The nanobody in this lesson covers a mostly helical patch of ribosome-binding factor A from Sulfurimonas sp. Leucine, alanine and isoleucine side chains give the patch a greasy floor, charged residues lie around it, and a short loop adds a methionine and an asparagine. Every structure and every change in binding described here is computed, and none has been checked by experiment.

The target sequence: MTEAQIKLKRTESVLLELVPKALGQMNDKRLHELDILEVKCSRGKSDAKVYINPHQLKEQEKRDYLKLLRKARPIVETFCLKDQGWYRCPTFTFEFDEQLEKSKNIDDLFSKIAKRNKDEEEA

The starting nanobody: DVQLQESGGGLVQAGGSLRLSCAASGSIDNFLATGWWRQAPGKEREFVARIDVLERIELADSVKGRFTISIDSAENTLALQMNRLKPEDTAVYYCFADGLPRYWGQGTQVTVSS

In silico complex, binder last:
Amino acid sequence: MTEAQIKLKRTESVLLELVPKALGQMNDKRLHELDILEVKCSRGKSDAKVYINPHQLKEQEKRDYLKLLRKARPIVETFCLKDQGWYRCPTFTFEFDEQLEKSKNIDDLFSKIAKRNKDEEEA
Amino acid sequence: DVQLQESGGGLVQAGGSLRLSCAASGSIDNFLATGWWRQAPGKEREFVARIDVLERIELADSVKGRFTISIDSAENTLALQMNRLKPEDTAVYYCFADGLPRYWGQGTQVTVSS
């Protein structure tokens, strides 16, 4: 890994710690329940994507959370700046991890198939 | 730092109405929620009303049907319309805004005479 890649990974690790901390201190219990999975910074650290566990949330619930997070975004950015003493924080984008949801659905299907095969062998 | 300033308090007779306002130094739309708490002499602060960024409104049971909370984005103010006031509504009313941390105003006195 290059020196720039190491610095980027360190920033991502710091944000993965700070973003949940900021959300957990807000006076909104809905923000406390969010599971932040990963933070990916763009090259140059101008932008950061924050990936959230979908937890089988309904589509309307996801839309409500994203609206709430868009309003929380500048508060989280300010928290990170103050905590780290940074001159500039990446601009956050919050997304539910749809690839995790797809992978879990496939794994659940394989688990059901494996259970069915085991039940048939026992019969 | 966010500054919150309440206004509109005063003396009113029972059955009357008052409208409280809360002005913020920054845009009130930047908070996750805003609302009101009140504190009567010798008592702990109690929740009155809250409106959040999704426009969900929560009112204390003691004020439901009598108090209305609203935001005027054009005037950048939070308002509390208090109707059919009772002597037990007498308190210092504090507005709050939920950033990180929660910010509080200095309070405005509401006195309801019988």
């Amino acid at each position: 890994m290059t020196e720039a890649q190491i610095k980027l990974k360190r920033t991502e690790s710091v944000l993965l710690e700070l973003v949940p901390k900021a959300l957990g201190q807000m006076n909104d219990k809905r923000l406390h329940e969010l599971d932040i999975l990963e933070v990916k910074c763009s090259r140059g650290k101008s932008d950061a994507k924050v990936y959230i566990n979908p937890h089988q949330l309904k589509e309307q619930e996801k839309r409500d959370y994203l609206k709430l997070l868009r309003k929380a975004r500048p508060i989280v950015e300010t928290f990170c700046l103050k905590d780290q003493g940074w001159y500039r924080c990446p601009t956050f984008t919050f997304e539910f991890d749809e690839q995790l949801e797809k992978s879990k659905n496939i794994d659940d299907l394989f688990s059901k198939i494996a259970k069915r095969n085991k039940d048939e062998e026992e019969a | 730092d966010v500054q919150l300033q309440e206004s509109g308090g005063g003396l009113v007779q029972a059955g009357g109405s008052l409208r409280l306002s809360c002005a913020a130094s920054g845009s009130i739309d930047n908070f996750l929620a805003t609302g009101w708490w009140r504190q009567a002499p010798g008592k702990e602060r109690e929740f009155v009303a809250r409106i959040d960024v999704l426009e969900r409104i929560e009112l204390a049971d003691s004020v439901k049907g009598r108090f209305t909370i609203s935001i005027d984005s054009a005037e950048n103010t939070l308002a509390l319309q208090m109707n059919r006031l009772k002597p037990e509504d007498t308190a210092v009313y504090y507005c709050f805004a939920d950033g990180l941390p929660r910010y509080w105003g200095q309070g405005t006195q509401v006195t309801v005479s019988s």

Residues are numbered sequentially along each chain, without an antibody numbering scheme. In the starting model, the binder's CDR1 places L32 against target M26, K71 and A72, while D29 makes a backbone hydrogen bond with target K71. In CDR2, V53 and L54 lie along the target helix running from D64 to K71, R50 hydrogen-bonds to the backbone of target N27, and D52 and R56 form salt bridges with target R30 and D64, respectively. In CDR3, D98 and R102 meet target N27, and L100 rests on target Q25 and F79.

Each trial makes one replacement in the binder and is compared with the current lead, the best design so far. At first, that is the starting nanobody.

Trial 1 makes G99→Q in CDR3, and computed binding goes down sharply. The original glycine only grazes target I75, and the glutamine variant yields no reliable model of the complex, so there are no new contacts to read. Glycine takes little room and allows unusual backbone angles, and a long side chain may interfere with either property.

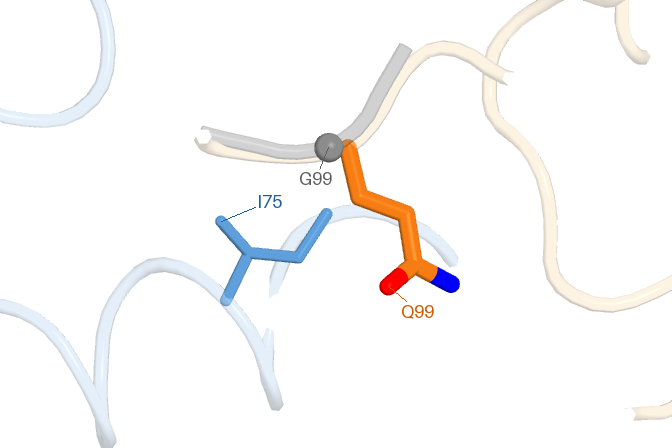
G99→Q beside target I75, with the old side chain in gray, the new one in orange and target residues in blue, as in all the close-ups. Throughout, dashed lines are the polar contacts of just the one model drawn; the text counts only contacts that most of the models share.

Trial 2, L54→Y in CDR2, brings a large drop in computed binding. Leucine lies against target D64 and K67, whereas the tyrosine variant cannot be placed on the target with confidence. Charged residues such as lysine have hydrocarbon stems on which a leucine can rest, and a longer, rigid ring may fit that surface poorly.

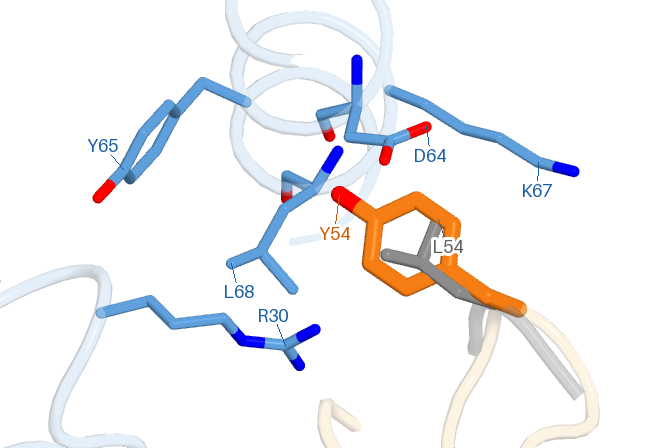
L54→Y laid onto the earlier design's pose, with target R30, D64, Y65, K67 and L68.

In trial 3, V53→G in CDR2 makes computed binding go up. Valine sits against target L68 and K71, while glycine only brushes these residues and K67. The gains appear elsewhere: binder L54 now reaches target L68, and binder L32 reaches target L31. Meanwhile, binder R56 loses its salt bridge to target D64, and binder R102 slips away from target N27.

A plausible reading is that removing the branched valine lets the neighboring leucines settle into the hydrophobic floor. A side chain can touch the target and still stand in the way of a better fit. This variant becomes the current lead.

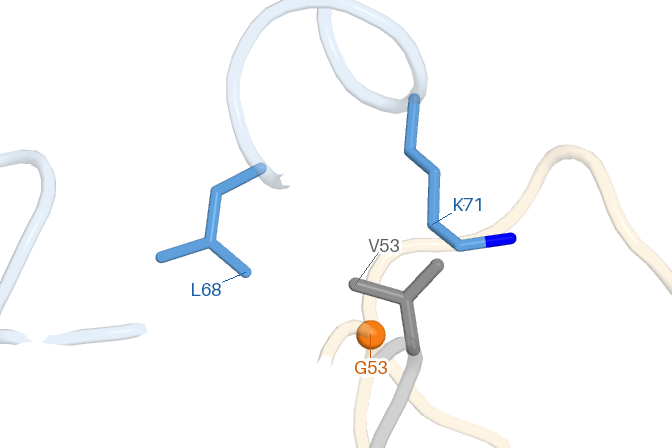
V53→G with target L68 and K71.

Trial 4 applies G99→Q to the new lead, and computed binding goes down. This time the complex can be inspected: glutamine presses against target I75, which glycine scarcely reaches, and the salt bridge from binder R56 to target D64 returns. These added contacts do not explain the loss. Bringing a polar amide up to a hydrophobic residue may carry a cost, or the loop may be strained.

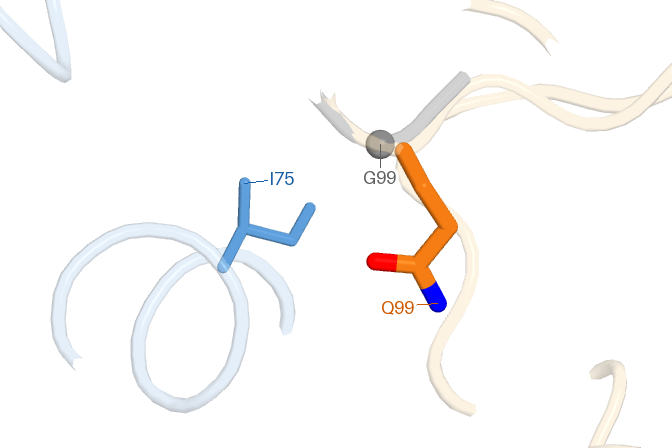
G99→Q in the design carrying G53, with target I75.

With L32→R in CDR1, trial 5 sends computed binding far down. In the current lead, this leucine nestles among target M26, L31, A72 and I75, all of them nonpolar. The arginine variant has no dependable bound model. The likely reason is that a long, charged side chain would have to give up its surrounding water to enter a site with little to offer in return.

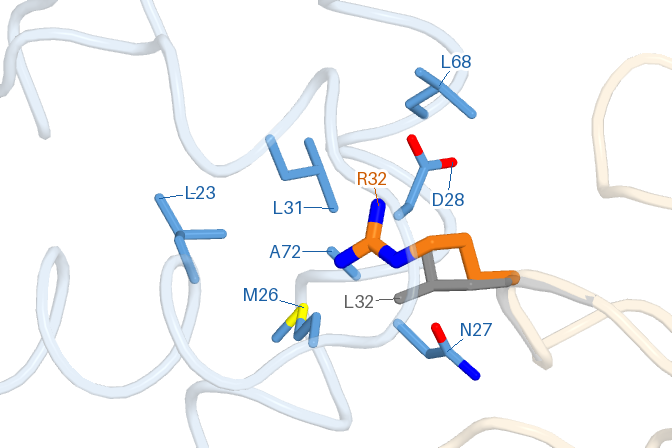
L32→R superimposed on the earlier design's pose, with target L23, M26, N27, D28, L31, L68 and A72.

Trial 6 tests G99→S, and computed binding stays about level. Serine turns glycine's faint touch on target I75 into a fuller contact, without a clear benefit. Set beside the glutamine results, this suggests that glycine's backbone freedom is not essential here and that size matters more. The current lead keeps G99.

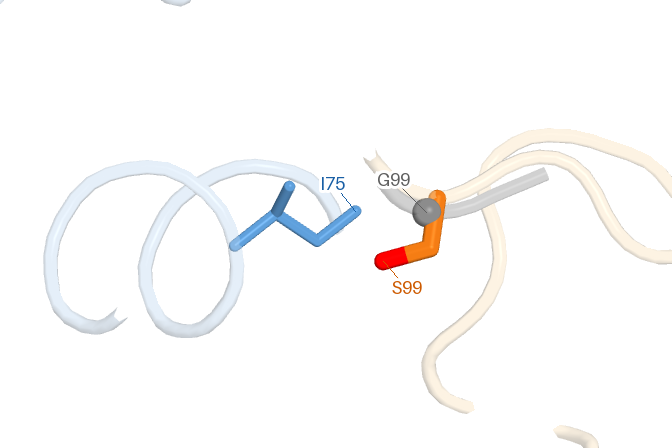
G99→S with target I75.

In trial 7, D52→V in CDR2 lowers computed binding steeply. Aspartate pairs its negative charge with target R30, and with valine in its place no convincing complex emerges. Valine is not much larger than aspartate but cannot form a salt bridge, so the missing carboxylate is a reasonable suspect.

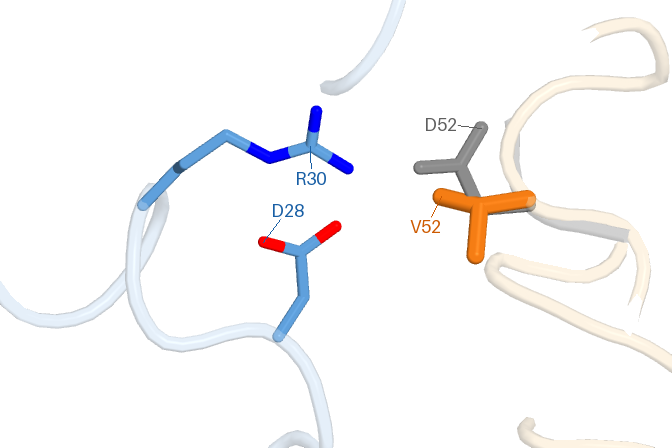
D52→V laid onto the earlier design's pose, with target D28 and R30.

Trial 8 introduces D98→A in CDR3, and computed binding again goes down by a wide margin. The aspartate lies against target N27 in the current lead, and also hydrogen-bonds to it in the starting model. The alanine variant's placement is too uncertain to interpret. A methyl group has neither the reach nor the polarity to partner an asparagine amide, although the aspartate might also help hold CDR3 in shape.

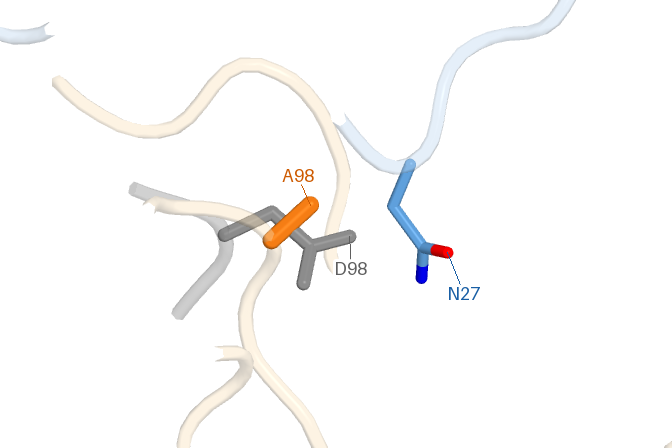
D98→A with target N27.

Trial 9, N30→M in CDR1, leaves computed binding essentially unchanged. Asparagine skims target K71 and I75, and methionine skims only K71. The position seems to lie at the rim of the interface, where extra hydrophobic surface finds little to cover. The salt bridge between binder R56 and target D64 reappears, again with no overall gain, and the current lead retains N30.

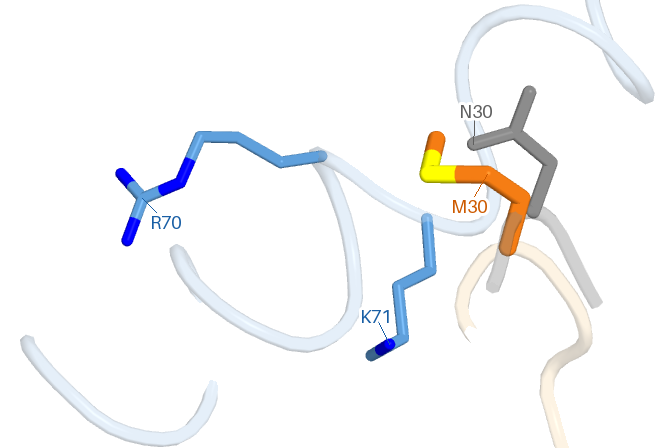
N30→M with target R70 and K71.

For D52→Y in trial 10, computed binding falls a long way. The ion pair with target R30 is no longer possible, and no trustworthy binding arrangement takes its place. Aromatic rings can stack against arginine, and tyrosine also offers a hydroxyl group, but neither feature appears to make up for the aspartate here.

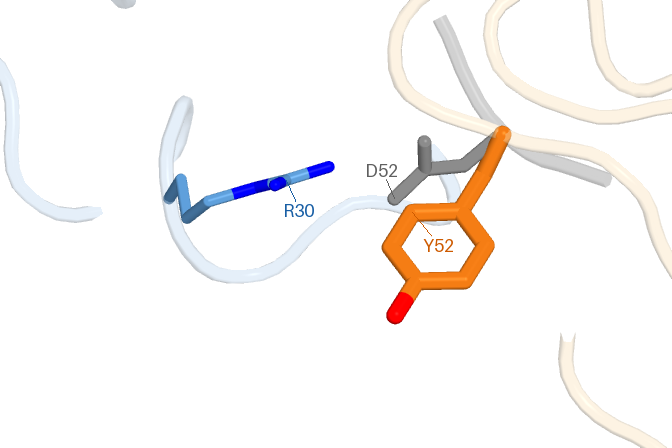
D52→Y superimposed on the earlier design's pose, with target R30.

Trial 11 makes L54→I, and computed binding goes down. Both isomers contact target D64, K67 and L68, so the difference presumably lies in shape. Isoleucine branches closer to the backbone, which could alter how this part of CDR2 sits. Consistent with such a shift, binder D52 now lies near target D28, an unfavorable meeting of negative charges. Even a conservative replacement can disturb its neighbors.

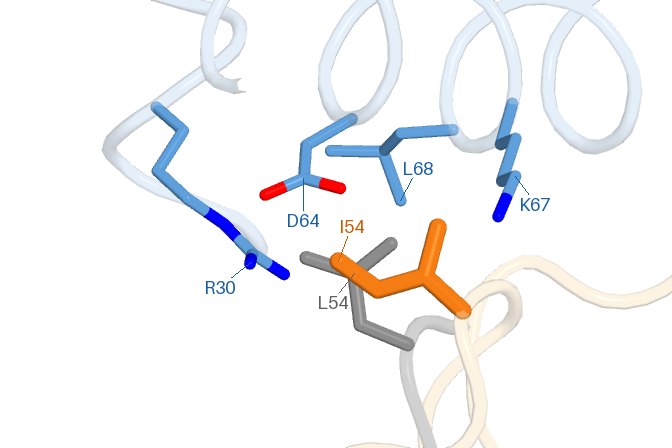
L54→I with target R30, D64, K67 and L68.

A large fall in computed binding follows R102→Y, the CDR3 replacement of trial 12. In the current lead, the arginine makes only glancing contact with target N27, yet the tyrosine variant has no credible bound structure. So light a contact does not account for the result. Arginine may support the loop's conformation, or the ring may disrupt it.

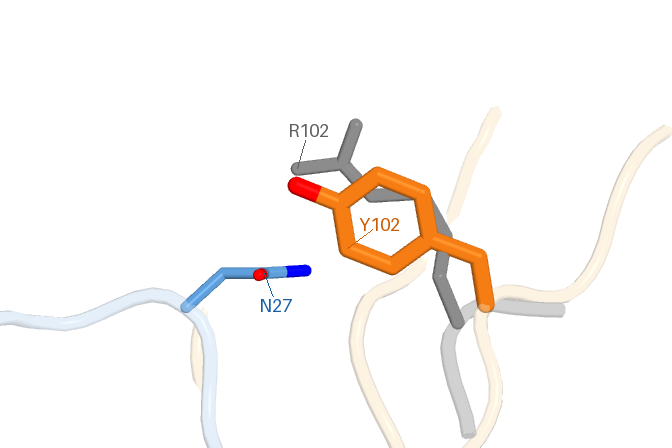
R102→Y with target N27.

Trial 13 tries D52→W, and computed binding goes down heavily. Once more the salt bridge to target R30 is given up, and the variant cannot be positioned reliably. Tryptophan may well crowd the site, but the much smaller valine also fares badly. What valine, tyrosine and tryptophan share is the lack of a negative charge, which makes that the simplest explanation for all of them.

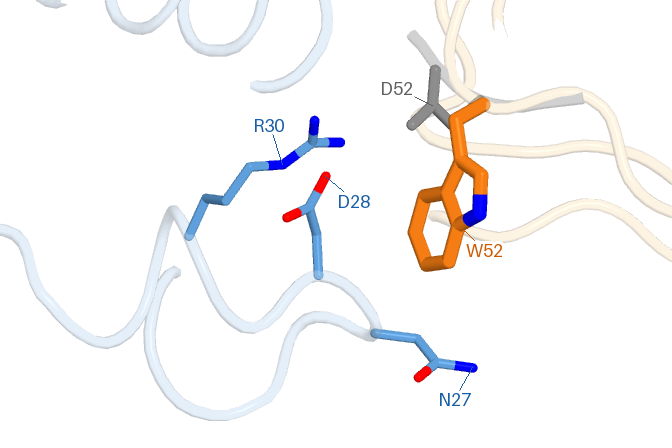
D52→W laid onto the earlier design's pose, with target N27, D28 and R30.

In trial 14, L54→D takes computed binding down. Leucine spans target D64, K67 and L68, while aspartate keeps only the contact with K67. An acid beside a lysine might look attractive, but no salt bridge appears in the model. The shorter, charged side chain probably forfeits useful hydrophobic packing, and it may also be repelled by target D64.

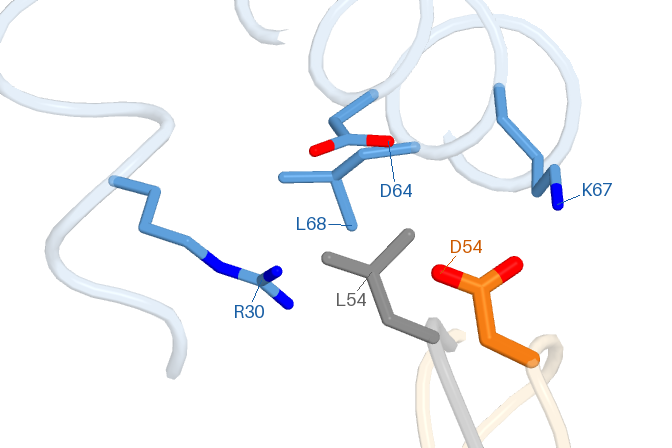
L54→D with target R30, D64, K67 and L68.

Trial 15 repeats L54→Y, now alongside G53, and computed binding drops sharply. Here the contacts can be read. Tyrosine gives up leucine's contact with target D64, lies against K67, L68 and K71, and hydrogen-bonds to the backbone of K67 and L68. Binder R50 also gains a salt bridge with target D28, but binder L32 loses touch with target I75.

One interpretation is that making room for the ring shifts the binder and loosens the fit around L32. New hydrogen bonds need not compensate, since their partners could otherwise bond to water or within the helix.

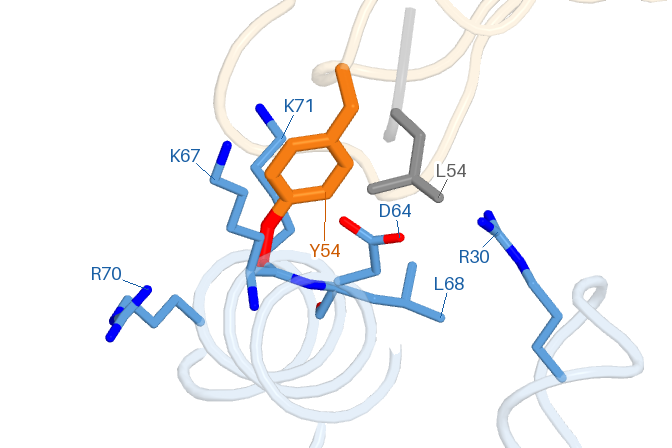
L54→Y in the design carrying G53, with target R30, D64, K67, L68, R70 and K71.

Trial 16 makes E58→T in CDR2, and computed binding goes up. Neither glutamate nor threonine keeps a consistent contact with the target, so direct contacts offer no explanation. Removing a negative charge could change the local electrostatics, or threonine, which suits β-strands, could steady the base of the loop, but both ideas are conjecture. The replacement is carried forward.

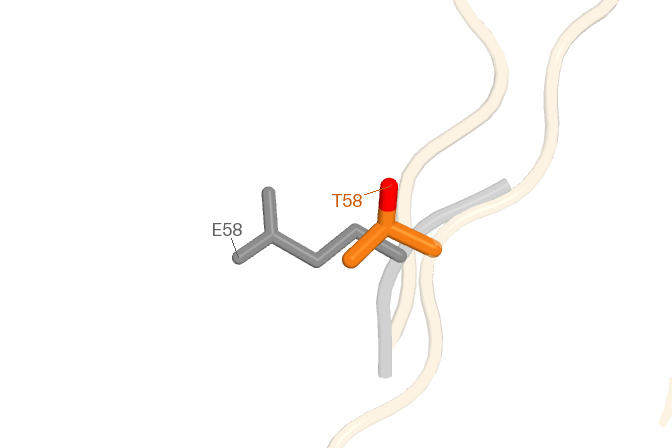
E58→T, with no target residue near enough to be drawn.

The best design overall combines V53→G and E58→T. Its computed binding is far above that of the starting nanobody, although the modelled interface is only moderately confident.

Its sequence: DVQLQESGGGLVQAGGSLRLSCAASGSIDNFLATGWWRQAPGKEREFVARIDGLERITLADSVKGRFTISIDSAENTLALQMNRLKPEDTAVYYCFADGLPRYWGQGTQVTVSS

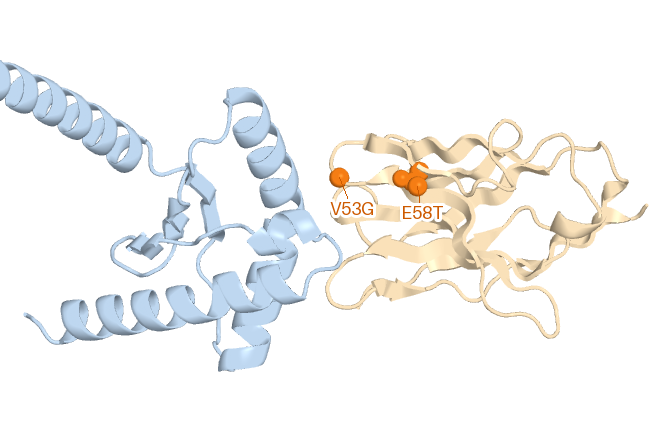
The whole final complex, with the target in pale blue, the binder in pale orange and the side chains that differ from the start as orange spheres.

For this target, the predictions favor hydrophobic packing flanked by well-placed acidic groups. Binder L32 fills the nonpolar site formed by target M26, L31, A72 and I75, and binder L54 lies across target D64, K67 and L68, where leucine outperforms every alternative tried. Binder D52 supplies a negative charge for target R30, and D98 a hydrogen-bonding partner for target N27. In the final model, binder L100 also covers target Q25, M26 and I75, D29 keeps its backbone hydrogen bond with target K71, and R56 pairs with target D64 while lying near the like charge of R30, though no trial replaces these binder residues.

Elsewhere in the binder, the predictions favor glycine at 53, threonine at 58, a small residue at 99 and keeping arginine at 102, while position 30 accepts either asparagine or methionine. They argue against a charged side chain such as arginine at 32, against removing the acid at 52 or 98, against a ring, an acid or early branching at 54, and against glutamine at 99. On this surface, the fit of the leucines appears to matter more than simply adding contacts.